The target was a winged helix-turn-helix transcriptional regulator from the Terrabacteria group, possibly a single domain of the full protein. Its site lay along a helix and the neighbouring strand, where a nanobody was modelled in contact through all three complementarity-determining regions (CDRs).

Target: MPKRQDDVLSGVLNDVLADKIIEVIQNDPKITQVELVKILNIPYRSLQRKMDEMKDSGRIERIGGKRYGHWKINE

Starting nanobody: QVQLVETGGGLVQTGGSLRLSCKASGRTSSIKAMGWFRQAPGKERDFVAKIGWLLGLTTYADSVKGRFTISRDNASNMVYLLMNNLKPEDTAVYYCAAAIRGRTHLTEPADYDYWGQGTQVTVSS

Structure prediction before any mutation:
Amino acid sequence: MPKRQDDVLSGVLNDVLADKIIEVIQNDPKITQVELVKILNIPYRSLQRKMDEMKDSGRIERIGGKRYGHWKINE
Amino acid sequence: QVQLVETGGGLVQTGGSLRLSCKASGRTSSIKAMGWFRQAPGKERDFVAKIGWLLGLTTYADSVKGRFTISRDNASNMVYLLMNNLKPEDTAVYYCAAAIRGRTHLTEPADYDYWGQGTQVTVSS
Repeated sequence: MPKRQDDVLSGVLNDVLADKIIEVIQNDPKITQVELVKILNIPYRSLQRKMDEMKDSGRIERIGGKRYGHWKINE
Repeated sequence: QVQLVETGGGLVQTGGSLRLSCKASGRTSSIKAMGWFRQAPGKERDFVAKIGWLLGLTTYADSVKGRFTISRDNASNMVYLLMNNLKPEDTAVYYCAAAIRGRTHLTEPADYDYWGQGTQVTVSS
């Protein structure tokens, strides 16, 4: 665990939440952010901010609307 | 890179049980999910089960739900497939697979980046 470099530690912590979000989406691509909050047990604003970052970077994409769409994961 | 080695295959009678093991080695910190696939003679490689590496969330093919259980031990980099109530149609070469990239469903062979050599499971009637 390379925890001593500030950038490395920060990247590792951010990657963990992103990786958890990815795993849940892989299990249930239709999941909503409200449902994700319940599964991950984190504040809604924290999830929303992280998922916005992931969408902005192209890692995930919402296909269709909030309620009836699904997530697509991009490599 | 990641290396995968399956063990635990063999011959078993209908209704019997087997546990397959898959040992991952190499750059295992990159693994996002692991899965089991199977290929019967003359058929394509079919999805059996997968498990996410971080949360342990599982998905099963309909044909094995209730009979097979995928599990993992992250400390030892092992993934297991416990197969109960085996039927002749379960006869196949079983492959362990690892995904290091984010793919949405992980239910197709193309979704996986590394593969083991396979282990034969034969279920006699």

Both chains were numbered sequentially, without an antibody numbering scheme. Every substitution was in the nanobody, and each mutant was made from and compared with the best design so far, the incumbent. All structures and binding effects were model predictions, which experiments might not reproduce.

## Mutant 1

In p.Gly52Ala + p.Leu54Val + p.Leu57Ala, all three substitutions fell in CDR2. Gly52 had grazed target Glu23, while Leu54 lay against target Asp19 and Lys20, and Leu57 against Glu23, Val24 and Asn27. Predicted binding was greatly reduced. No reliable pose emerged, perhaps because the shorter side chains at 54 and 57 covered less of the helix.

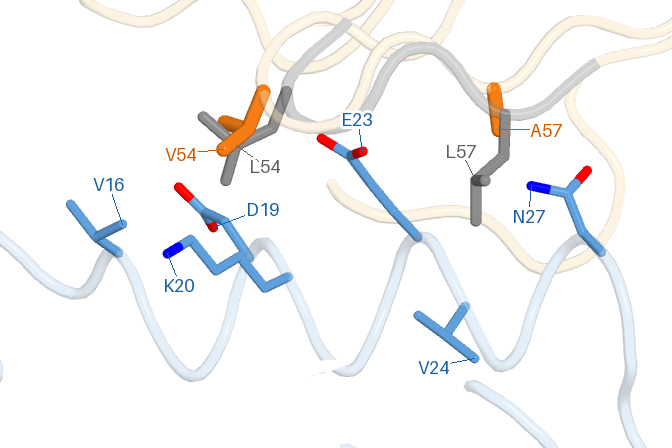
p.Leu54Val + p.Leu57Ala near target Asp19, Lys20, Glu23, Val24 and Asn27, with old side chains gray, new ones orange and target residues blue. Here and below, any dashes link polar atoms that lie close in one sampled model; the text follows the consensus of the predictions, so the two can differ.

## Mutant 2

The combination p.Gly52Tyr + p.Arg101Asn + p.Arg103Asn replaced the same glycine and two CDR3 arginines, both salt-bridged to target Glu75. The mutant came out far behind in the prediction and could not be placed with confidence. Lost charge pairing or crowding by the tyrosine could have been responsible.

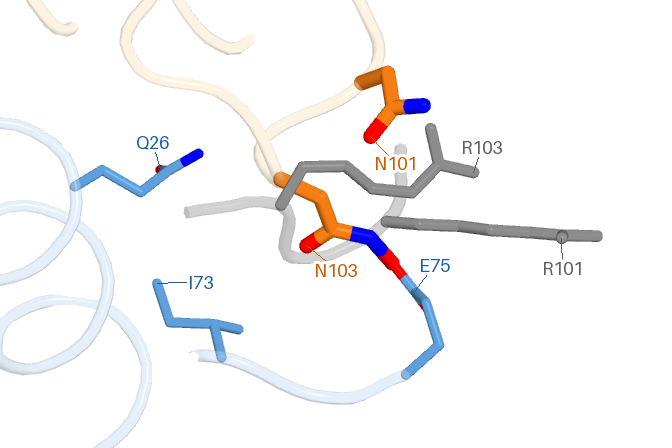
p.Arg101Asn + p.Arg103Asn near target Gln26, Ile73 and Glu75.

## Mutant 3

Lys32 in CDR1 had formed a salt bridge with target Asp19, and the Leu57 backbone had hydrogen-bonded to target Glu23. With p.Lys32Glu + p.Leu57Pro, binding became much less likely by the model, and the pose was uncertain. Glutamate probably repelled Asp19, while proline lacks the backbone NH needed to donate a hydrogen bond.

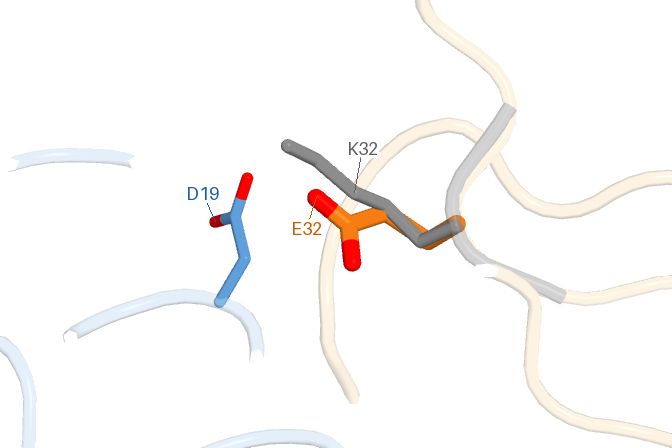
p.Lys32Glu beside target Asp19, overlaid on the earlier pose.

## Mutant 4

Next, p.Leu54His + p.Leu55Asp + p.Gly102Asp altered both leucines resting on target Lys20, and a CDR3 glycine skimming target Gln26, Ile73 and Glu75. The modelled interface deteriorated sharply, leaving no dependable pose. The aspartates may have been ill suited to a surface already bearing Glu23 and Glu75.

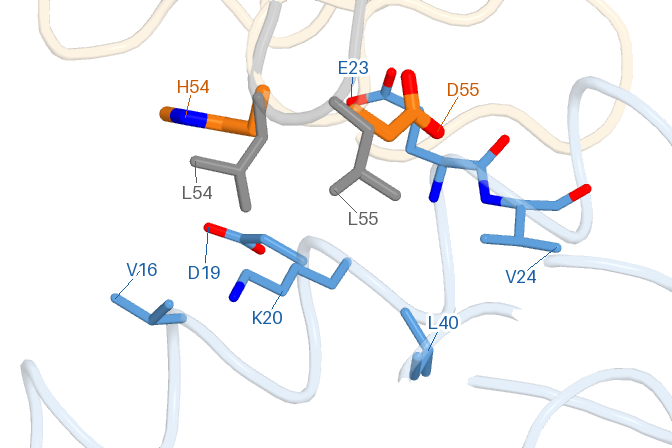
p.Leu54His + p.Leu55Asp near target Asp19, Lys20 and Glu23, overlaid on the earlier pose.

## Mutant 5

In p.Lys50Ser + p.Thr104Gln, the CDR2 lysine had only brushed target Gln26 and Asn27. The CDR3 threonine had lain against target Pro29 and hydrogen-bonded to the Ile73 backbone. This mutant came out ahead in the prediction and became the incumbent. Ser50 made no persistent contact, but Gln104 bonded to the backbones of target Trp71 and Ile73 and packed against Lys72. Its longer reach and its amide, both donor and acceptor, plausibly suited the strand, although Ser50 may also have contributed.

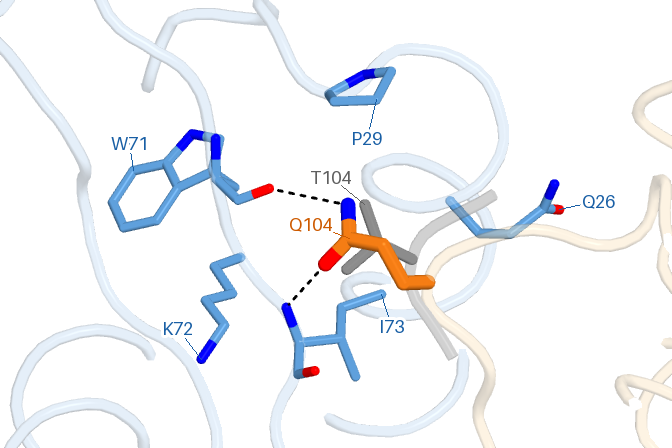
p.Thr104Gln among target Pro29, Trp71, Lys72 and Ile73.

## Mutant 6

The pair p.Leu54Val + p.Gln104Arg changed the leucine over target Asp19 and Lys20 and the glutamine bound to the strand. By the model, this mutant was far less likely to bind. Val54 kept its contacts with target Lys20 and Glu23 but lost Asp19, and Arg104 merely grazed target Gln26 and Ile73. Arginine apparently could not reproduce the amide's bonds.

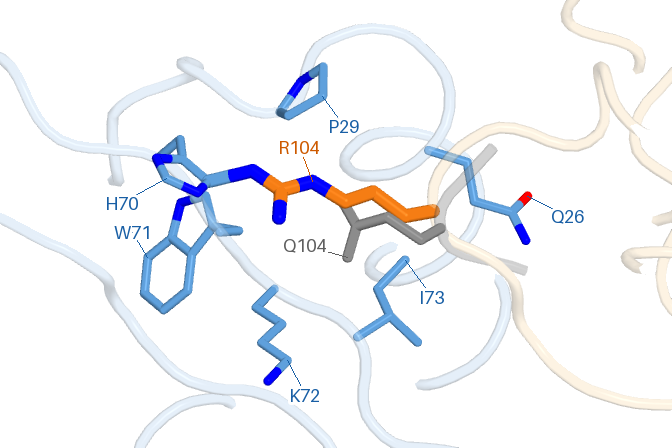
p.Gln104Arg near target Gln26, Trp71, Lys72 and Ile73.

## Mutant 7

Two glycines were replaced in p.Gly56Asn + p.Gly102Ala. In the incumbent, their backbones had hydrogen-bonded to target Glu23 and Glu75, respectively. Predicted binding was improved, and both substitutions were carried forward. Asn56 retained its bond, whereas Ala102 only lightly touched target Ile22, Ile73 and Glu75. These contacts did not explain the gain, which might have reflected stiffer loops.

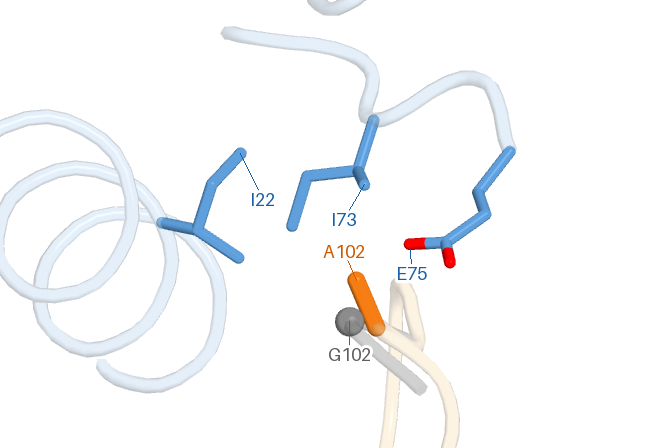
p.Gly102Ala near target Ile22, Ile73 and Glu75.

## Mutant 8

The substitutions p.Lys32Tyr + p.Trp53Arg + p.His105Arg spanned all three CDRs. Lys32 had paired with target Asp19, the Trp53 backbone had bonded to target Glu23, and His105 had skimmed target Gln26. The modelled interface improved, making this the new incumbent. Tyr32 packed against Asp19 and hydrogen-bonded to it and to target Arg59, while both new arginines made only glancing contact. A ring bearing a hydroxyl may have fitted better than lysine, though the arginines' added charge could also have helped near the acidic helix.

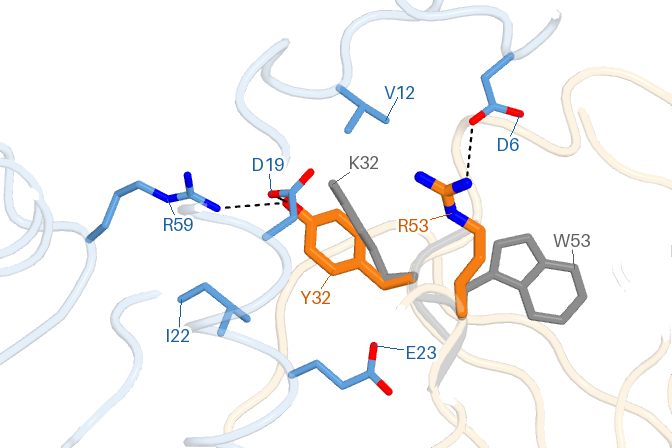
p.Lys32Tyr + p.Trp53Arg near target Asp19, Glu23 and Arg59, with the old binder overlaid on the new pose.

## Mutant 9

Within CDR3, p.Ala102Asn + p.Arg105Tyr exchanged residues in light contact with the target, the first at Ile22, Ile73 and Glu75 and the second at Gln26. The mutant fell behind in the prediction. Asn102 packed against Ile22, Tyr105 brushed target Pro29, and the Arg103 backbone regained a bond to Gln26. However, Tyr32 lost its hold on target Asp19, which may have outweighed these gains.

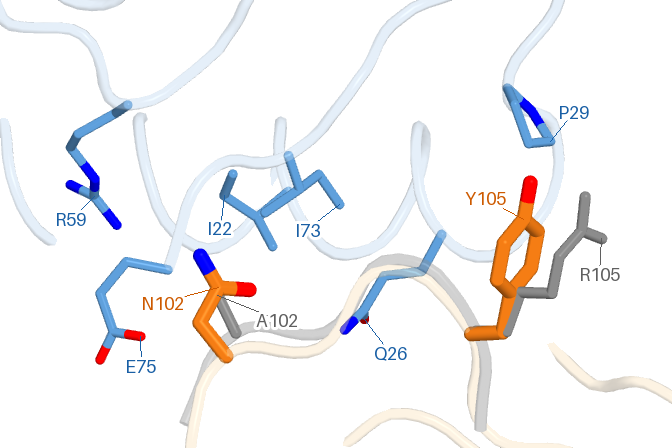
p.Ala102Asn + p.Arg105Tyr near target Ile22, Gln26, Pro29 and Ile73.

## Mutant 10

In p.Ser29Asn + p.Leu57Gln, the CDR1 serine had made no lasting contact, while the leucine had covered target Glu23, Val24 and Asn27. Predicted binding dropped steeply. Asn29 stayed clear of the target, and Gln57 added a hydrogen bond to Asn27 but no longer packed against Glu23. The polar bond was probably a poor substitute for leucine's hydrophobic cover.

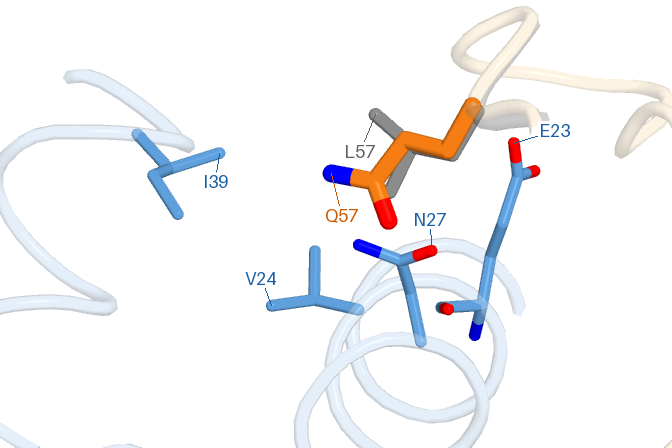
p.Leu57Gln beside target Glu23, Val24 and Asn27.

## Mutant 11

With p.Asn56Gly + p.Gln104Thr, two starting residues returned. Asn56 had bonded through its backbone to target Glu23, and Gln104 had engaged target Trp71, Lys72 and Ile73. The prediction placed this mutant far behind. Gly56 kept the Glu23 bond, but Thr104 held only Ile73, again suggesting that glutamine's reach mattered, although the reversions were not separated.

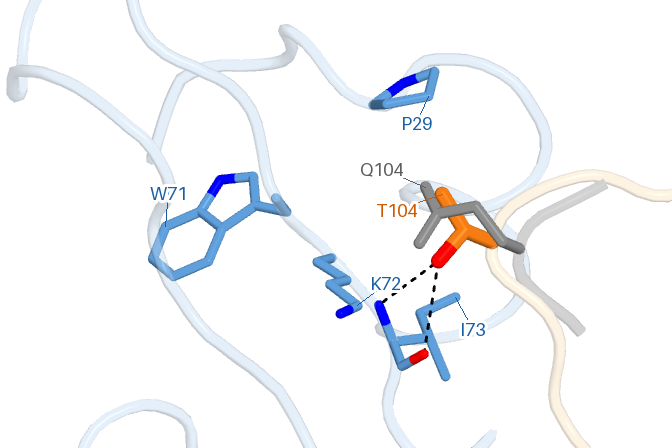
p.Gln104Thr near target Trp71, Lys72 and Ile73.

## Mutant 12

The pair p.Tyr32Phe + p.Leu55Gly removed the hydroxyl from the tyrosine linking target Asp19 and Arg59, and the side chain lying on target Lys20 and Glu23. The model judged binding much less likely and gave no trustworthy pose. Either the lost hydrogen bonding or the lost packing might have sufficed.

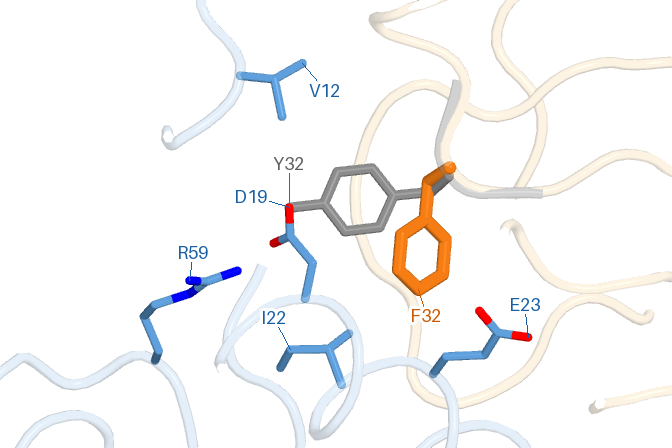
p.Tyr32Phe near target Asp19 and Arg59, overlaid on the earlier pose.

## Mutant 13

In p.Tyr32Leu + p.Leu54Met + p.Leu55Lys, the same tyrosine was changed along with the leucines covering target Asp19, Lys20 and Glu23. The modelled interface deteriorated severely, with no convincing placement. Leucine could not supply tyrosine's hydrogen bonds, and Lys55 may have been repelled by target Lys20.

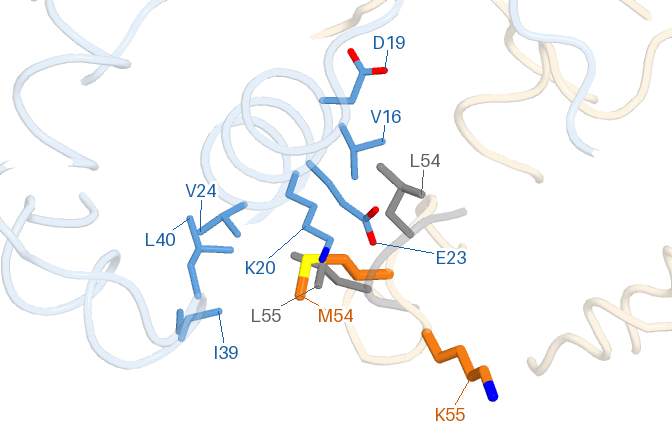
p.Leu54Met + p.Leu55Lys near target Asp19, Lys20 and Glu23, overlaid on the earlier pose.

## Mutant 14

Before p.Leu57Glu + p.Arg101Val, the leucine had rested on target Glu23, Val24 and Asn27, while the arginine by now only grazed target Glu75. Predicted binding was heavily reduced, and no pose was well supported. A carboxylate beside Glu23, in place of hydrophobic packing, was a plausible cause.

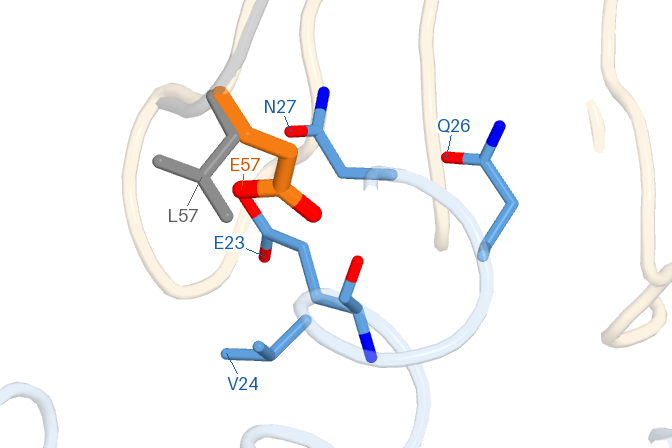
p.Leu57Glu near target Glu23, Val24 and Asn27, overlaid on the earlier pose.

## Mutant 15

The substitutions p.Arg53Leu + p.Arg103Gly removed arginines in marginal contact with the target, the first at Glu23 and the second at Gln26, Ile73 and Glu75. This mutant trailed far behind in the prediction. Both replacements also touched only lightly, and Tyr32 lost its hydrogen bond to target Asp19. The arginines may have supplied longer-range attraction or supported the loops.

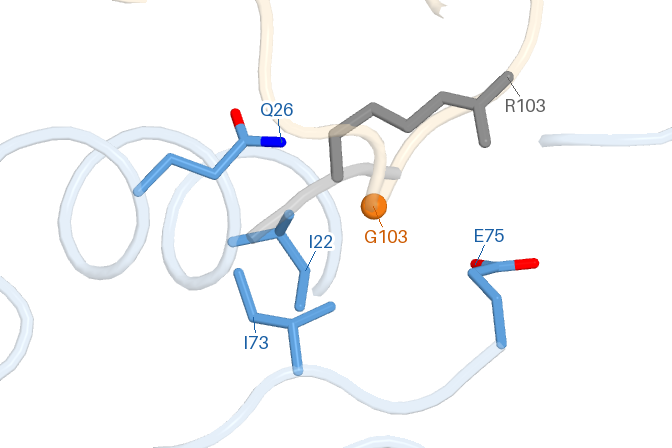
p.Arg103Gly near target Gln26, Ile73 and Glu75.

## Mutant 16

In p.Ser30Val + p.Gln104Glu, the CDR1 serine had lacked any stable contact, whereas the glutamine had bonded to the backbones of target Trp71 and Ile73. Binding was far less likely by the model. Val30 remained unengaged, and Glu104 made only faint contacts. Although similar in size to glutamine, glutamate cannot donate a side-chain hydrogen bond and may have been repelled by target Glu75.

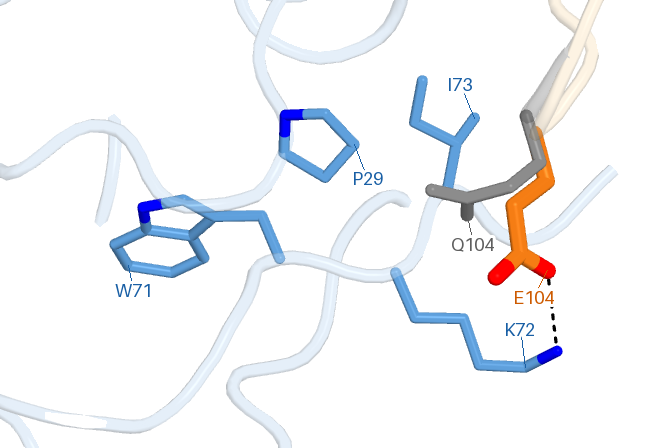
p.Gln104Glu near target Trp71, Lys72 and Ile73.

## The resulting design

Mutant 8 was the best design overall, far ahead of the start in the prediction and with a confidently modelled interface. It carried p.Lys32Tyr + p.Lys50Ser + p.Trp53Arg + p.Gly56Asn + p.Gly102Ala + p.Thr104Gln + p.His105Arg.

Final nanobody: QVQLVETGGGLVQTGGSLRLSCKASGRTSSIYAMGWFRQAPGKERDFVASIGRLLNLTTYADSVKGRFTISRDNASNMVYLLMNNLKPEDTAVYYCAAAIRARQRLTEPADYDYWGQGTQVTVSS

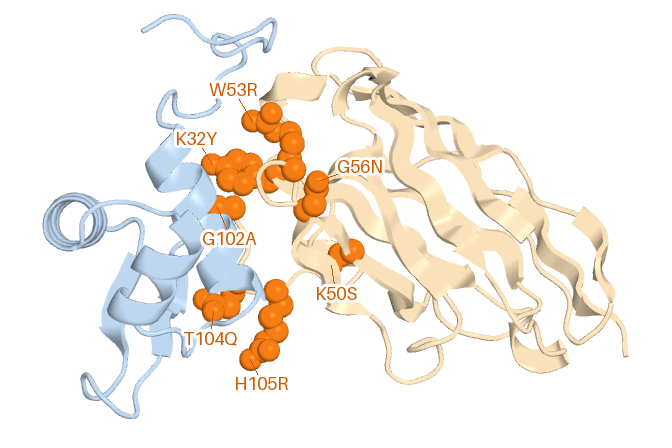
The final complex, with the target pale blue, the nanobody pale orange and side chains that differ from the start as orange spheres.

The predictions favored a CDR2 whose backbone at positions 54 to 57 hydrogen-bonded to target Glu23, with leucines at 54, 55 and 57 covering the helix from Asp19 to Asn27. Nanobody Thr58 and Thr59 bonded to target Asn27, and nanobody Leu106 packed against target Gln26. On either flank, the model preferred neutral hydrogen-bonding side chains: tyrosine at 32 for target Asp19 and Arg59, and glutamine at 104 for the backbone of target Trp71 and Ile73.

Since substitutions were always combined, individual contributions remained inferences. On that footing, the predictions argued against shortening the CDR2 leucines or making them polar, giving up tyrosine's hydroxyl at 32, or placing a shorter or charged residue at 104. They also disfavored stripping away the loop arginines or adding acidic side chains near target Asp19, Glu23 and Glu75.